# Design review: a nanobody against a DUF2188 domain-containing protein

The target is a bacterial DUF2188 domain-containing protein, or possibly one domain of it.

Target sequence: MPWNKNDYPDAMKNLNKEVKEKAIEIANSLVEDGYEEGRAIPIAIDEAEKIGNTKNDEIYQLINQNDQWAIKKEGAERASKTFETKEEALKYGDELLAKKQIQLKVYKKDGALERTKKYSEK

The site is mostly helical. One stretch runs from Glu21 to Asp33, a loop contributes Gly34 and Tyr35, and another stretch runs from Ile43 to Ile51. Hydrophobic Ile26, Leu30, Ile43 and Ile51 lie among charged, mainly acidic, neighbours.

The binder is a 116-residue nanobody, starting as: EVQLVESGGGLVQAGGSLRLFCAASGFIYGIIFTAWLRQAPGKRREWVALIFIFGRIVYADSVKDRFTISRDNAKNTVSLQMNSLKPEDTAIYFCARRRLGENTLWGQGTQVTVSS

Numbering is sequential along each chain, with no antibody scheme. Initially, binder CDR1 meets target Ile26, Ser29 and Leu30, while CDR2 covers Tyr35 and the second helical stretch. CDR3 lies mainly along the first stretch, and framework Trp47 rests against the loop.

All structures and effects here come from computation, not experiment. Each trial is compared with the parent sequence, the best design up to that point.

## The acidic edge and the CDR1 periphery

Trial 1, Gly26Asp + Phe54Asp + Tyr59Leu + Arg98Glu, is expected to be a much weaker binder. The variant cannot be placed reliably, so only the old contacts offer clues. Binder Arg98 forms salt bridges with target Glu32 and Asp33, which would probably repel a glutamate, and binder Phe54 covers target Lys50 and Ile51. No single change can be blamed.

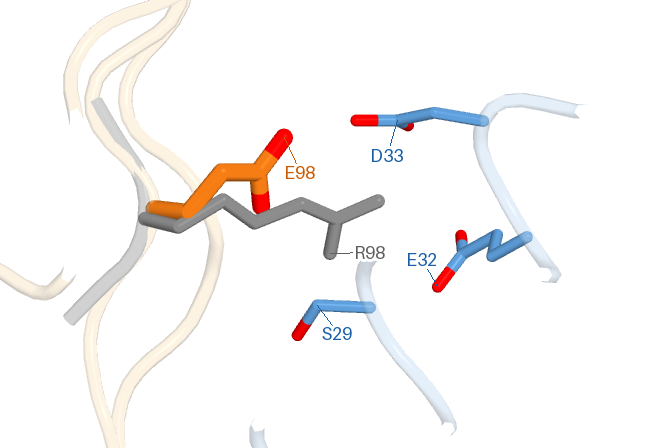
Arg98Glu laid onto the parent's pose near target Ser29, Glu32 and Asp33, with the old side chain gray, the new one orange and target residues blue. Throughout, dashed lines are the polar contacts of just the one model drawn; the description keeps to bonds found in a majority of the models.

Trial 2, Tyr29Asp in CDR1, is predicted to be neutral and is not kept. The tyrosine has no stable partner and the aspartate only grazes target Lys118, outside the main site.

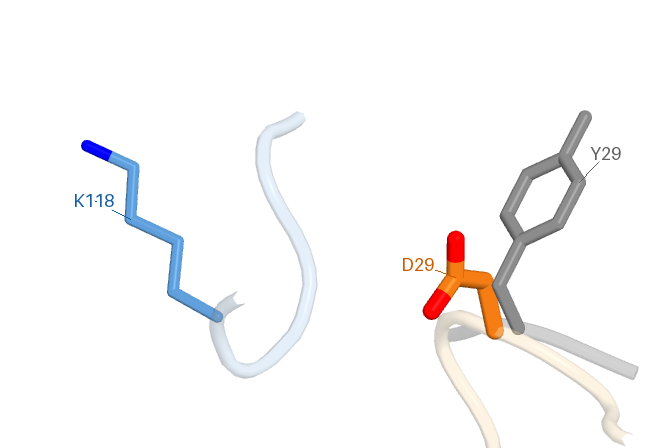
Tyr29Asp beside target Lys118, with the old binder laid onto the new pose.

## CDR2 at Tyr35, and the CDR3 arginines

Trial 3, Gly30Asn + Val58Ile, comes out ahead in the prediction and becomes the parent sequence. In CDR2, Ile58 keeps valine's contact with target Tyr35 and also reaches Ile43, so its extra carbon may fill a hydrophobic gap. Binder Asn30 brushes target Lys118, Tyr119 and Ser120, and could share the credit.

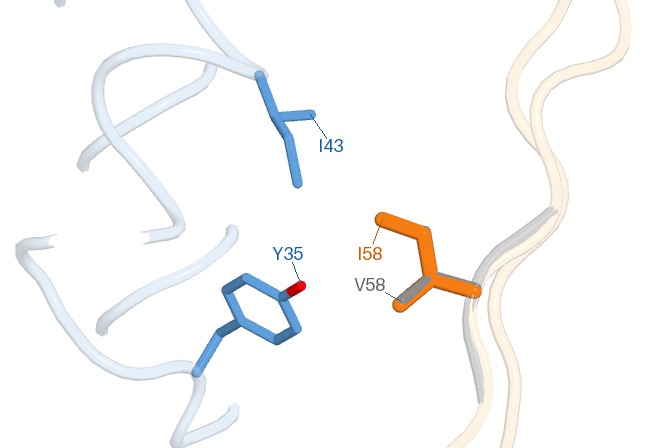
Val58Ile with target Tyr35 and Ile43, the old binder laid onto the new pose.

Computed binding goes down in trial 4, Arg99Tyr. Both side chains only skim target Glu25, which explains little. The cost may be indirect, since binder Phe27, Leu37 and Ile53 lose contact with target Lys122, Asp33 and Tyr119, respectively.

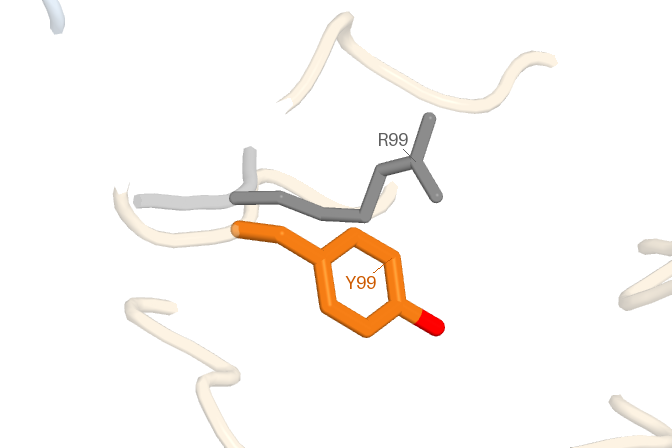
Arg99Tyr, with no target residue close enough to draw.

Trial 5, Arg97His, scores about level with the parent sequence, which stays. Arginine's faint contact with target Glu121 disappears, as do the contacts of binder Phe27 and Leu37. Losing those last two is therefore unlikely to explain trial 4 by itself.

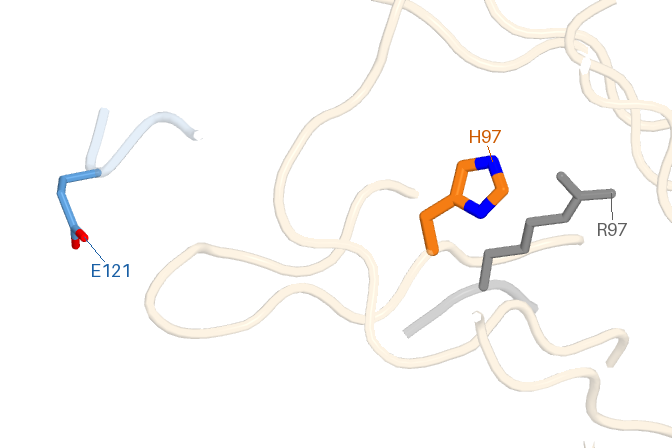
Arg97His near target Glu121.

Trial 6, Ile58Trp + Leu100Val, is predicted to be strongly deleterious. Binder Trp58 keeps target Ile43 but trades Tyr35 for Arg39, perhaps because its ring cannot fit where isoleucine sits. In CDR3, the shorter Val100 loses target Lys22 and hardly reaches Glu25. Either loss could matter, and a new salt bridge from binder Glu102 to target Arg115 does not compensate.

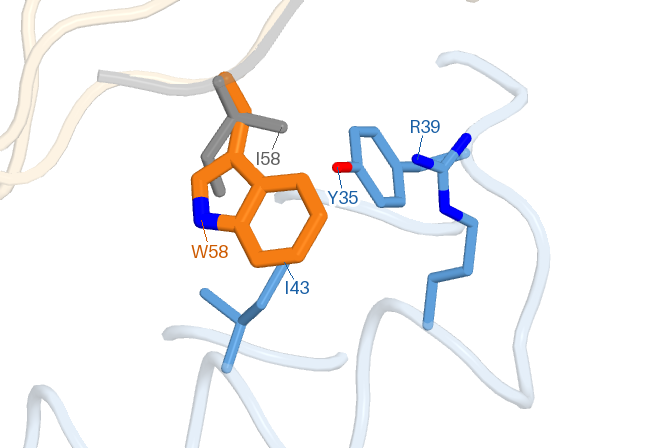
Ile58Trp among target Tyr35, Arg39 and Ile43, the old binder laid onto the new pose.

## CDR1 and CDR3 along the Glu21 to Asp33 helix

Trial 7, Phe33Tyr + Phe54Gly + Arg98Tyr + Leu100Phe, scores below the parent sequence. Both new tyrosines hydrogen-bond to target Asp33, and binder Phe100 adds target Ile26 and Ile51. However, the salt bridges of binder Arg98 vanish, and Gly54 gives up target Lys50, Ile51, Gln101 and Tyr119. The losses apparently outweigh the gains, though their shares cannot be separated.

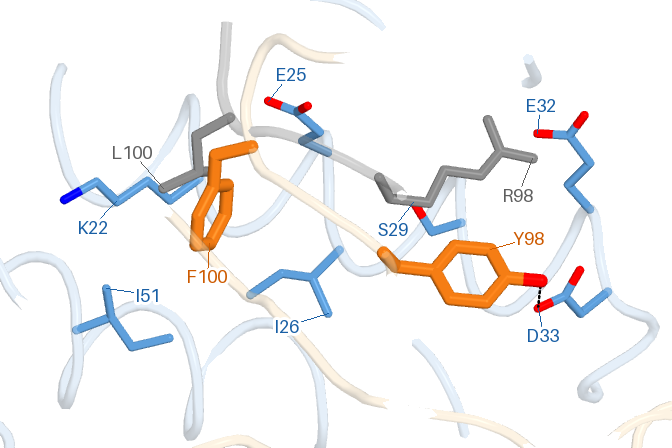
Leu100Phe + Arg98Tyr with target Lys22, Glu25, Ile26, Ser29, Glu32, Asp33 and Ile51.

With Arg98Gly alone, in trial 8, computed binding goes down sharply. Glycine has no side chain to rest on target Ser29 or pair with Glu32 and Asp33. New hydrogen bonds from binder Asn30 to the backbone of target Lys118 do not rescue it, suggesting that position 98 is an anchor.

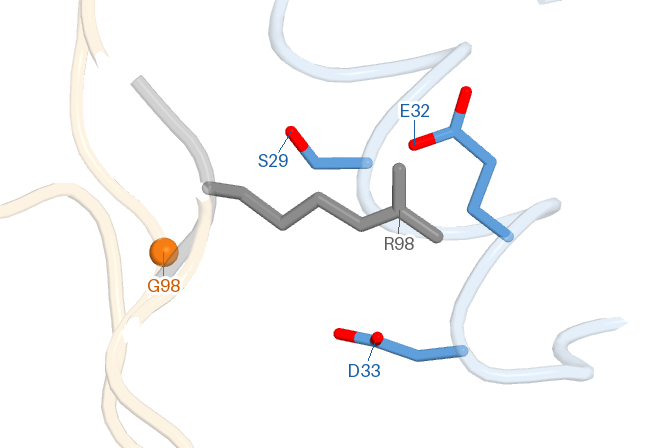
Arg98Gly opposite target Ser29, Glu32 and Asp33.

Trial 9, Arg97Glu, leaves predicted binding about the same and is not adopted. The glutamate finds no lasting partner, the pose moves, and binder Phe27 exchanges target Lys122 for Glu95. Tolerance of both histidine and a reversed charge suggests that position 97 contributes little.

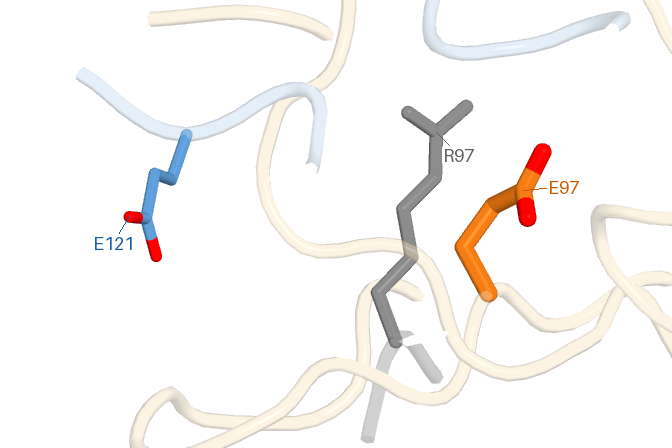
Arg97Glu near target Glu121.

Leu100His, in trial 10, is predicted to be neutral, so leucine remains. Histidine retains target Lys22 and Glu25, hydrogen-bonds to the latter, and adds Ile26, Ile51 and Tyr119. The richer contacts bring no advantage, possibly because burying a polar ring offsets them.

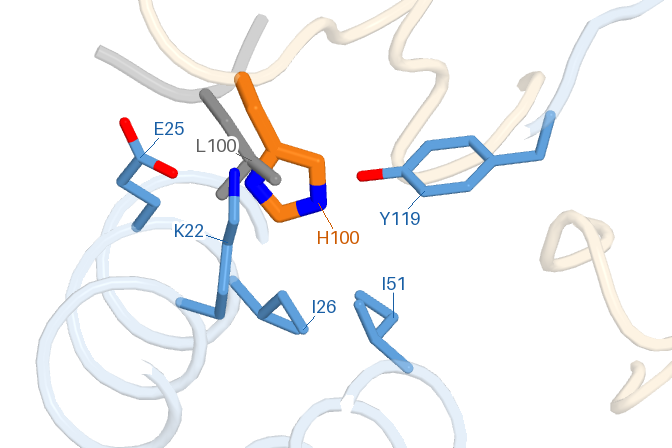
Leu100His among target Lys22, Glu25, Ile26, Ile51 and Tyr119.

Trial 11, Phe33Tyr, is expected to be a stronger binder and becomes the parent sequence. The CDR1 ring still lies against target Ser29 and Leu30, and now hydrogen-bonds to their backbone and to Asp33. This isolated change suggests that the hydroxyl finds polar partners without sacrificing hydrophobic contact. In trial 7, the accompanying changes probably mask that benefit.

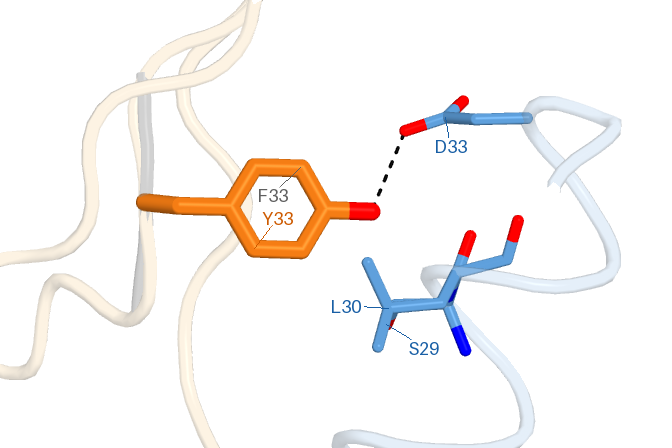
Phe33Tyr with target Ser29, Leu30 and Asp33, the old binder laid onto the new pose.

Trial 12, Tyr33Gly + Leu100Arg, comes out far behind in the prediction. Gly33 loses all of the tyrosine's contacts, while binder Arg100 gives up target Glu25 and Ile51 and brings a positive charge close to Lys22. The pose moves, and binder Arg98 lets go of target Ser29 and Glu32. Both the missing ring and charge repulsion are plausible causes.

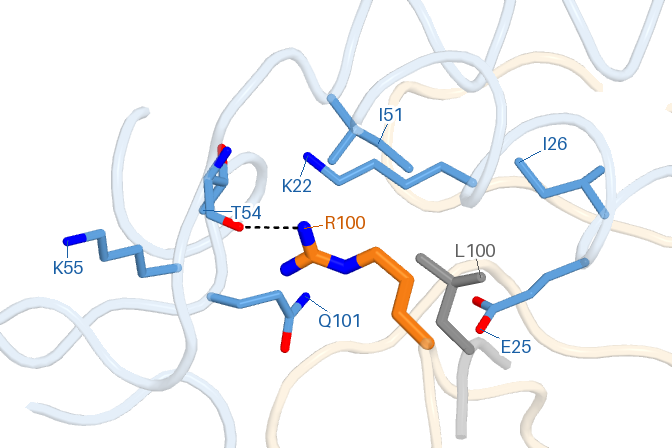
Leu100Arg with target residues including Lys22, Glu25, Ile26 and Ile51.

Computed binding goes up in trial 13, Tyr29Asp + Ile32Leu + Phe54Ala + Arg98His, and all four changes are carried forward. Binder His98 replaces arginine's salt bridges with hydrogen bonds to target Ser29 and Asp33, lying against both. Binder Leu32 reaches target Glu25 as well as Ile26. In CDR2, Ala54 keeps only target Lys50, but neighbouring Ile53 takes over the contact with Ile51.

In the shifted pose, binder Leu100 gains target Glu21, while Gly101 loses its backbone hydrogen bond to Glu25. Binder Asp29 drops the contacts with target Asp94 and Lys117 that Tyr29 makes in this parent. The combination may seat the nanobody better along the helix, but no change is isolated as the cause.

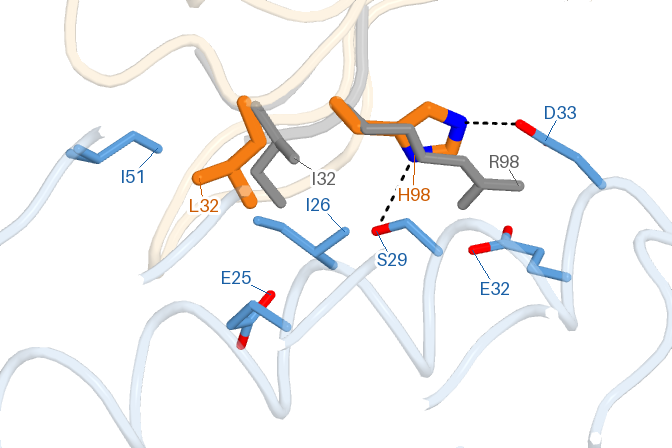
Arg98His + Ile32Leu with target Glu25, Ile26, Ser29, Glu32, Asp33 and Ile51, the old binder laid onto the new pose.

Trial 14 applies Arg99Tyr to the new parent sequence and scores below it. Again, neither residue does more than graze target Glu25. The binder shifts and its Leu100 loses target Glu21, so Arg99 may help by supporting the shape of CDR3.

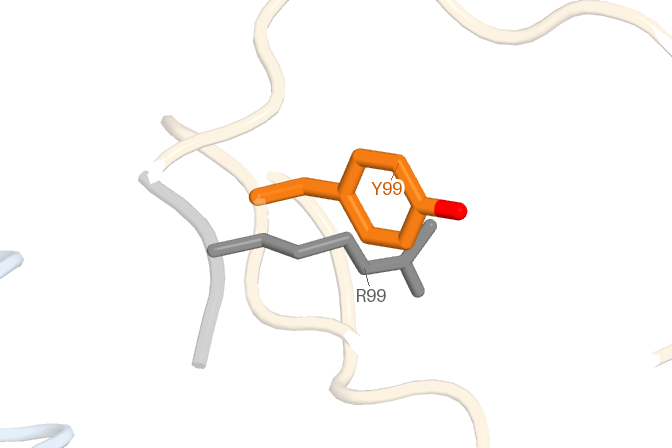
Arg99Tyr, with no target residue within drawing distance.

## The hydrophobic patch and its polar rim

Trial 15, Phe52Trp, is expected to be a far weaker binder. In CDR2, Phe52 nestles against target Leu30, Ile43 and Glu47, bridging the helical stretches. The tryptophan variant yields no dependable pose, so crowding by the larger ring is only an inference.

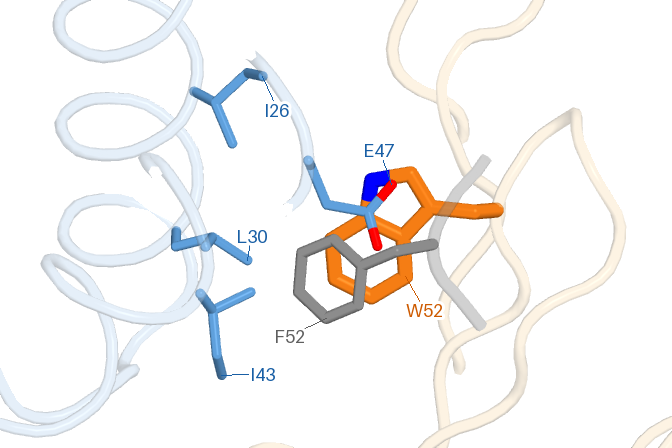
Phe52Trp with target Ile26, Leu30, Ile43 and Glu47.

His98Tyr, in trial 16, is predicted to be strongly deleterious. Tyrosine still touches target Ser29 and Asp33 and hydrogen-bonds to Asp33, but the hydrogen bond to Ser29 is gone. The pose moves, and restoring the bond from binder Gly101 to target Glu25 is not enough. The long, rigid side chain may fit this rim less well than compact histidine or flexible arginine.

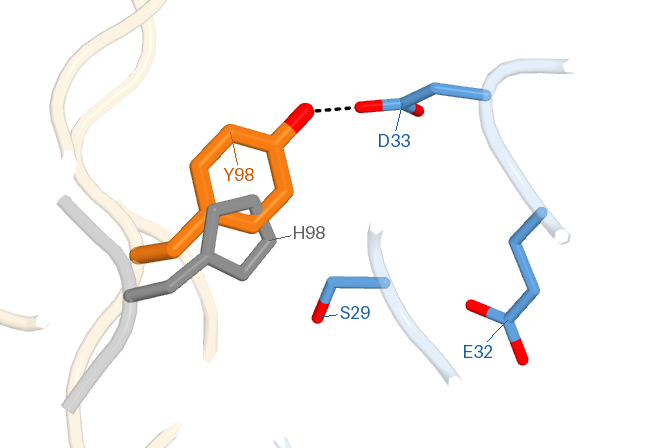
His98Tyr opposite target Ser29, Glu32 and Asp33.

Trial 17, Ile58Tyr + Glu102Tyr, scores far below the parent sequence. Binder Tyr58 holds target Ile43 but loses Tyr35, and binder Tyr102 gains only a glancing contact with Glu25. The pose moves, separating binder Leu100 from target Glu21. As in trial 6, an aromatic residue at 58 accompanies the loss of Tyr35, though neither trial tests it alone.

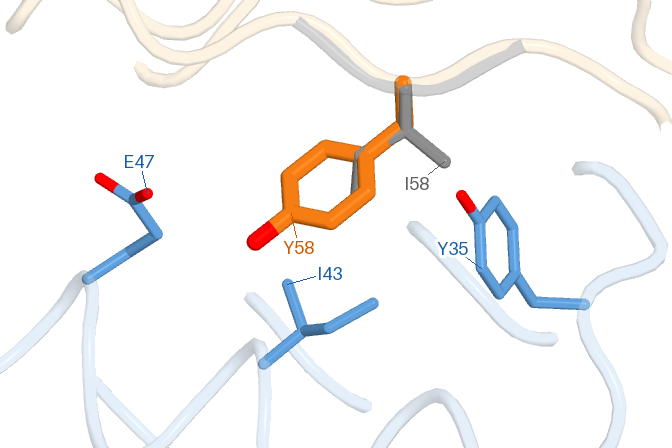
Ile58Tyr with target Tyr35, Ile43 and Glu47, the old binder laid onto the new pose.

## The whole interface

The best design is that of trial 13, carrying Tyr29Asp + Gly30Asn + Ile32Leu + Phe33Tyr + Phe54Ala + Val58Ile + Arg98His. It is expected to be a much stronger binder than the starting nanobody, and its interface is modelled with confidence.

Final sequence: EVQLVESGGGLVQAGGSLRLFCAASGFIDNILYTAWLRQAPGKRREWVALIFIAGRIIYADSVKDRFTISRDNAKNTVSLQMNSLKPEDTAIYFCARHRLGENTLWGQGTQVTVSS

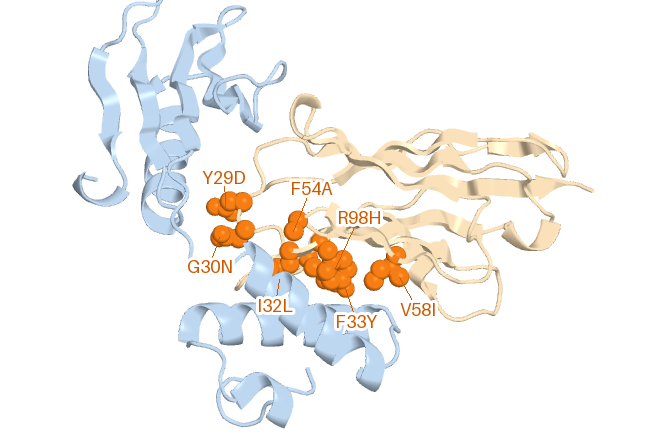
The final complex, with the target pale blue, the binder pale orange and side chains that differ from the start as orange spheres.

Around target Ser29 and Asp33, the predictions favor side chains that combine close contact with polar bonds: tyrosine at binder position 33, and histidine or arginine at 98. Over target Leu30, Tyr35 and Ile43, they favor hydrophobic residues of the right size, with phenylalanine at binder 52 and, on evidence from combined changes, isoleucine at 58. Leucine or histidine serves at binder 100, beside target Lys22 and Glu25, and Arg99 is preferred to tyrosine despite its slight contact. Binder Trp47 on the target loop and Arg56, paired with target Asp46 and Glu47, also belong to the interface but remain untested.

The predictions disfavor glycine or tyrosine at binder 98 and tryptophan at 52. Less directly, they argue against glycine at 33, large aromatics at 58, glutamate at 98, and valine or arginine at 100. Binder position 97 tolerates both replacements tried, and contacts gained outside the main site do not make up for those lost within it.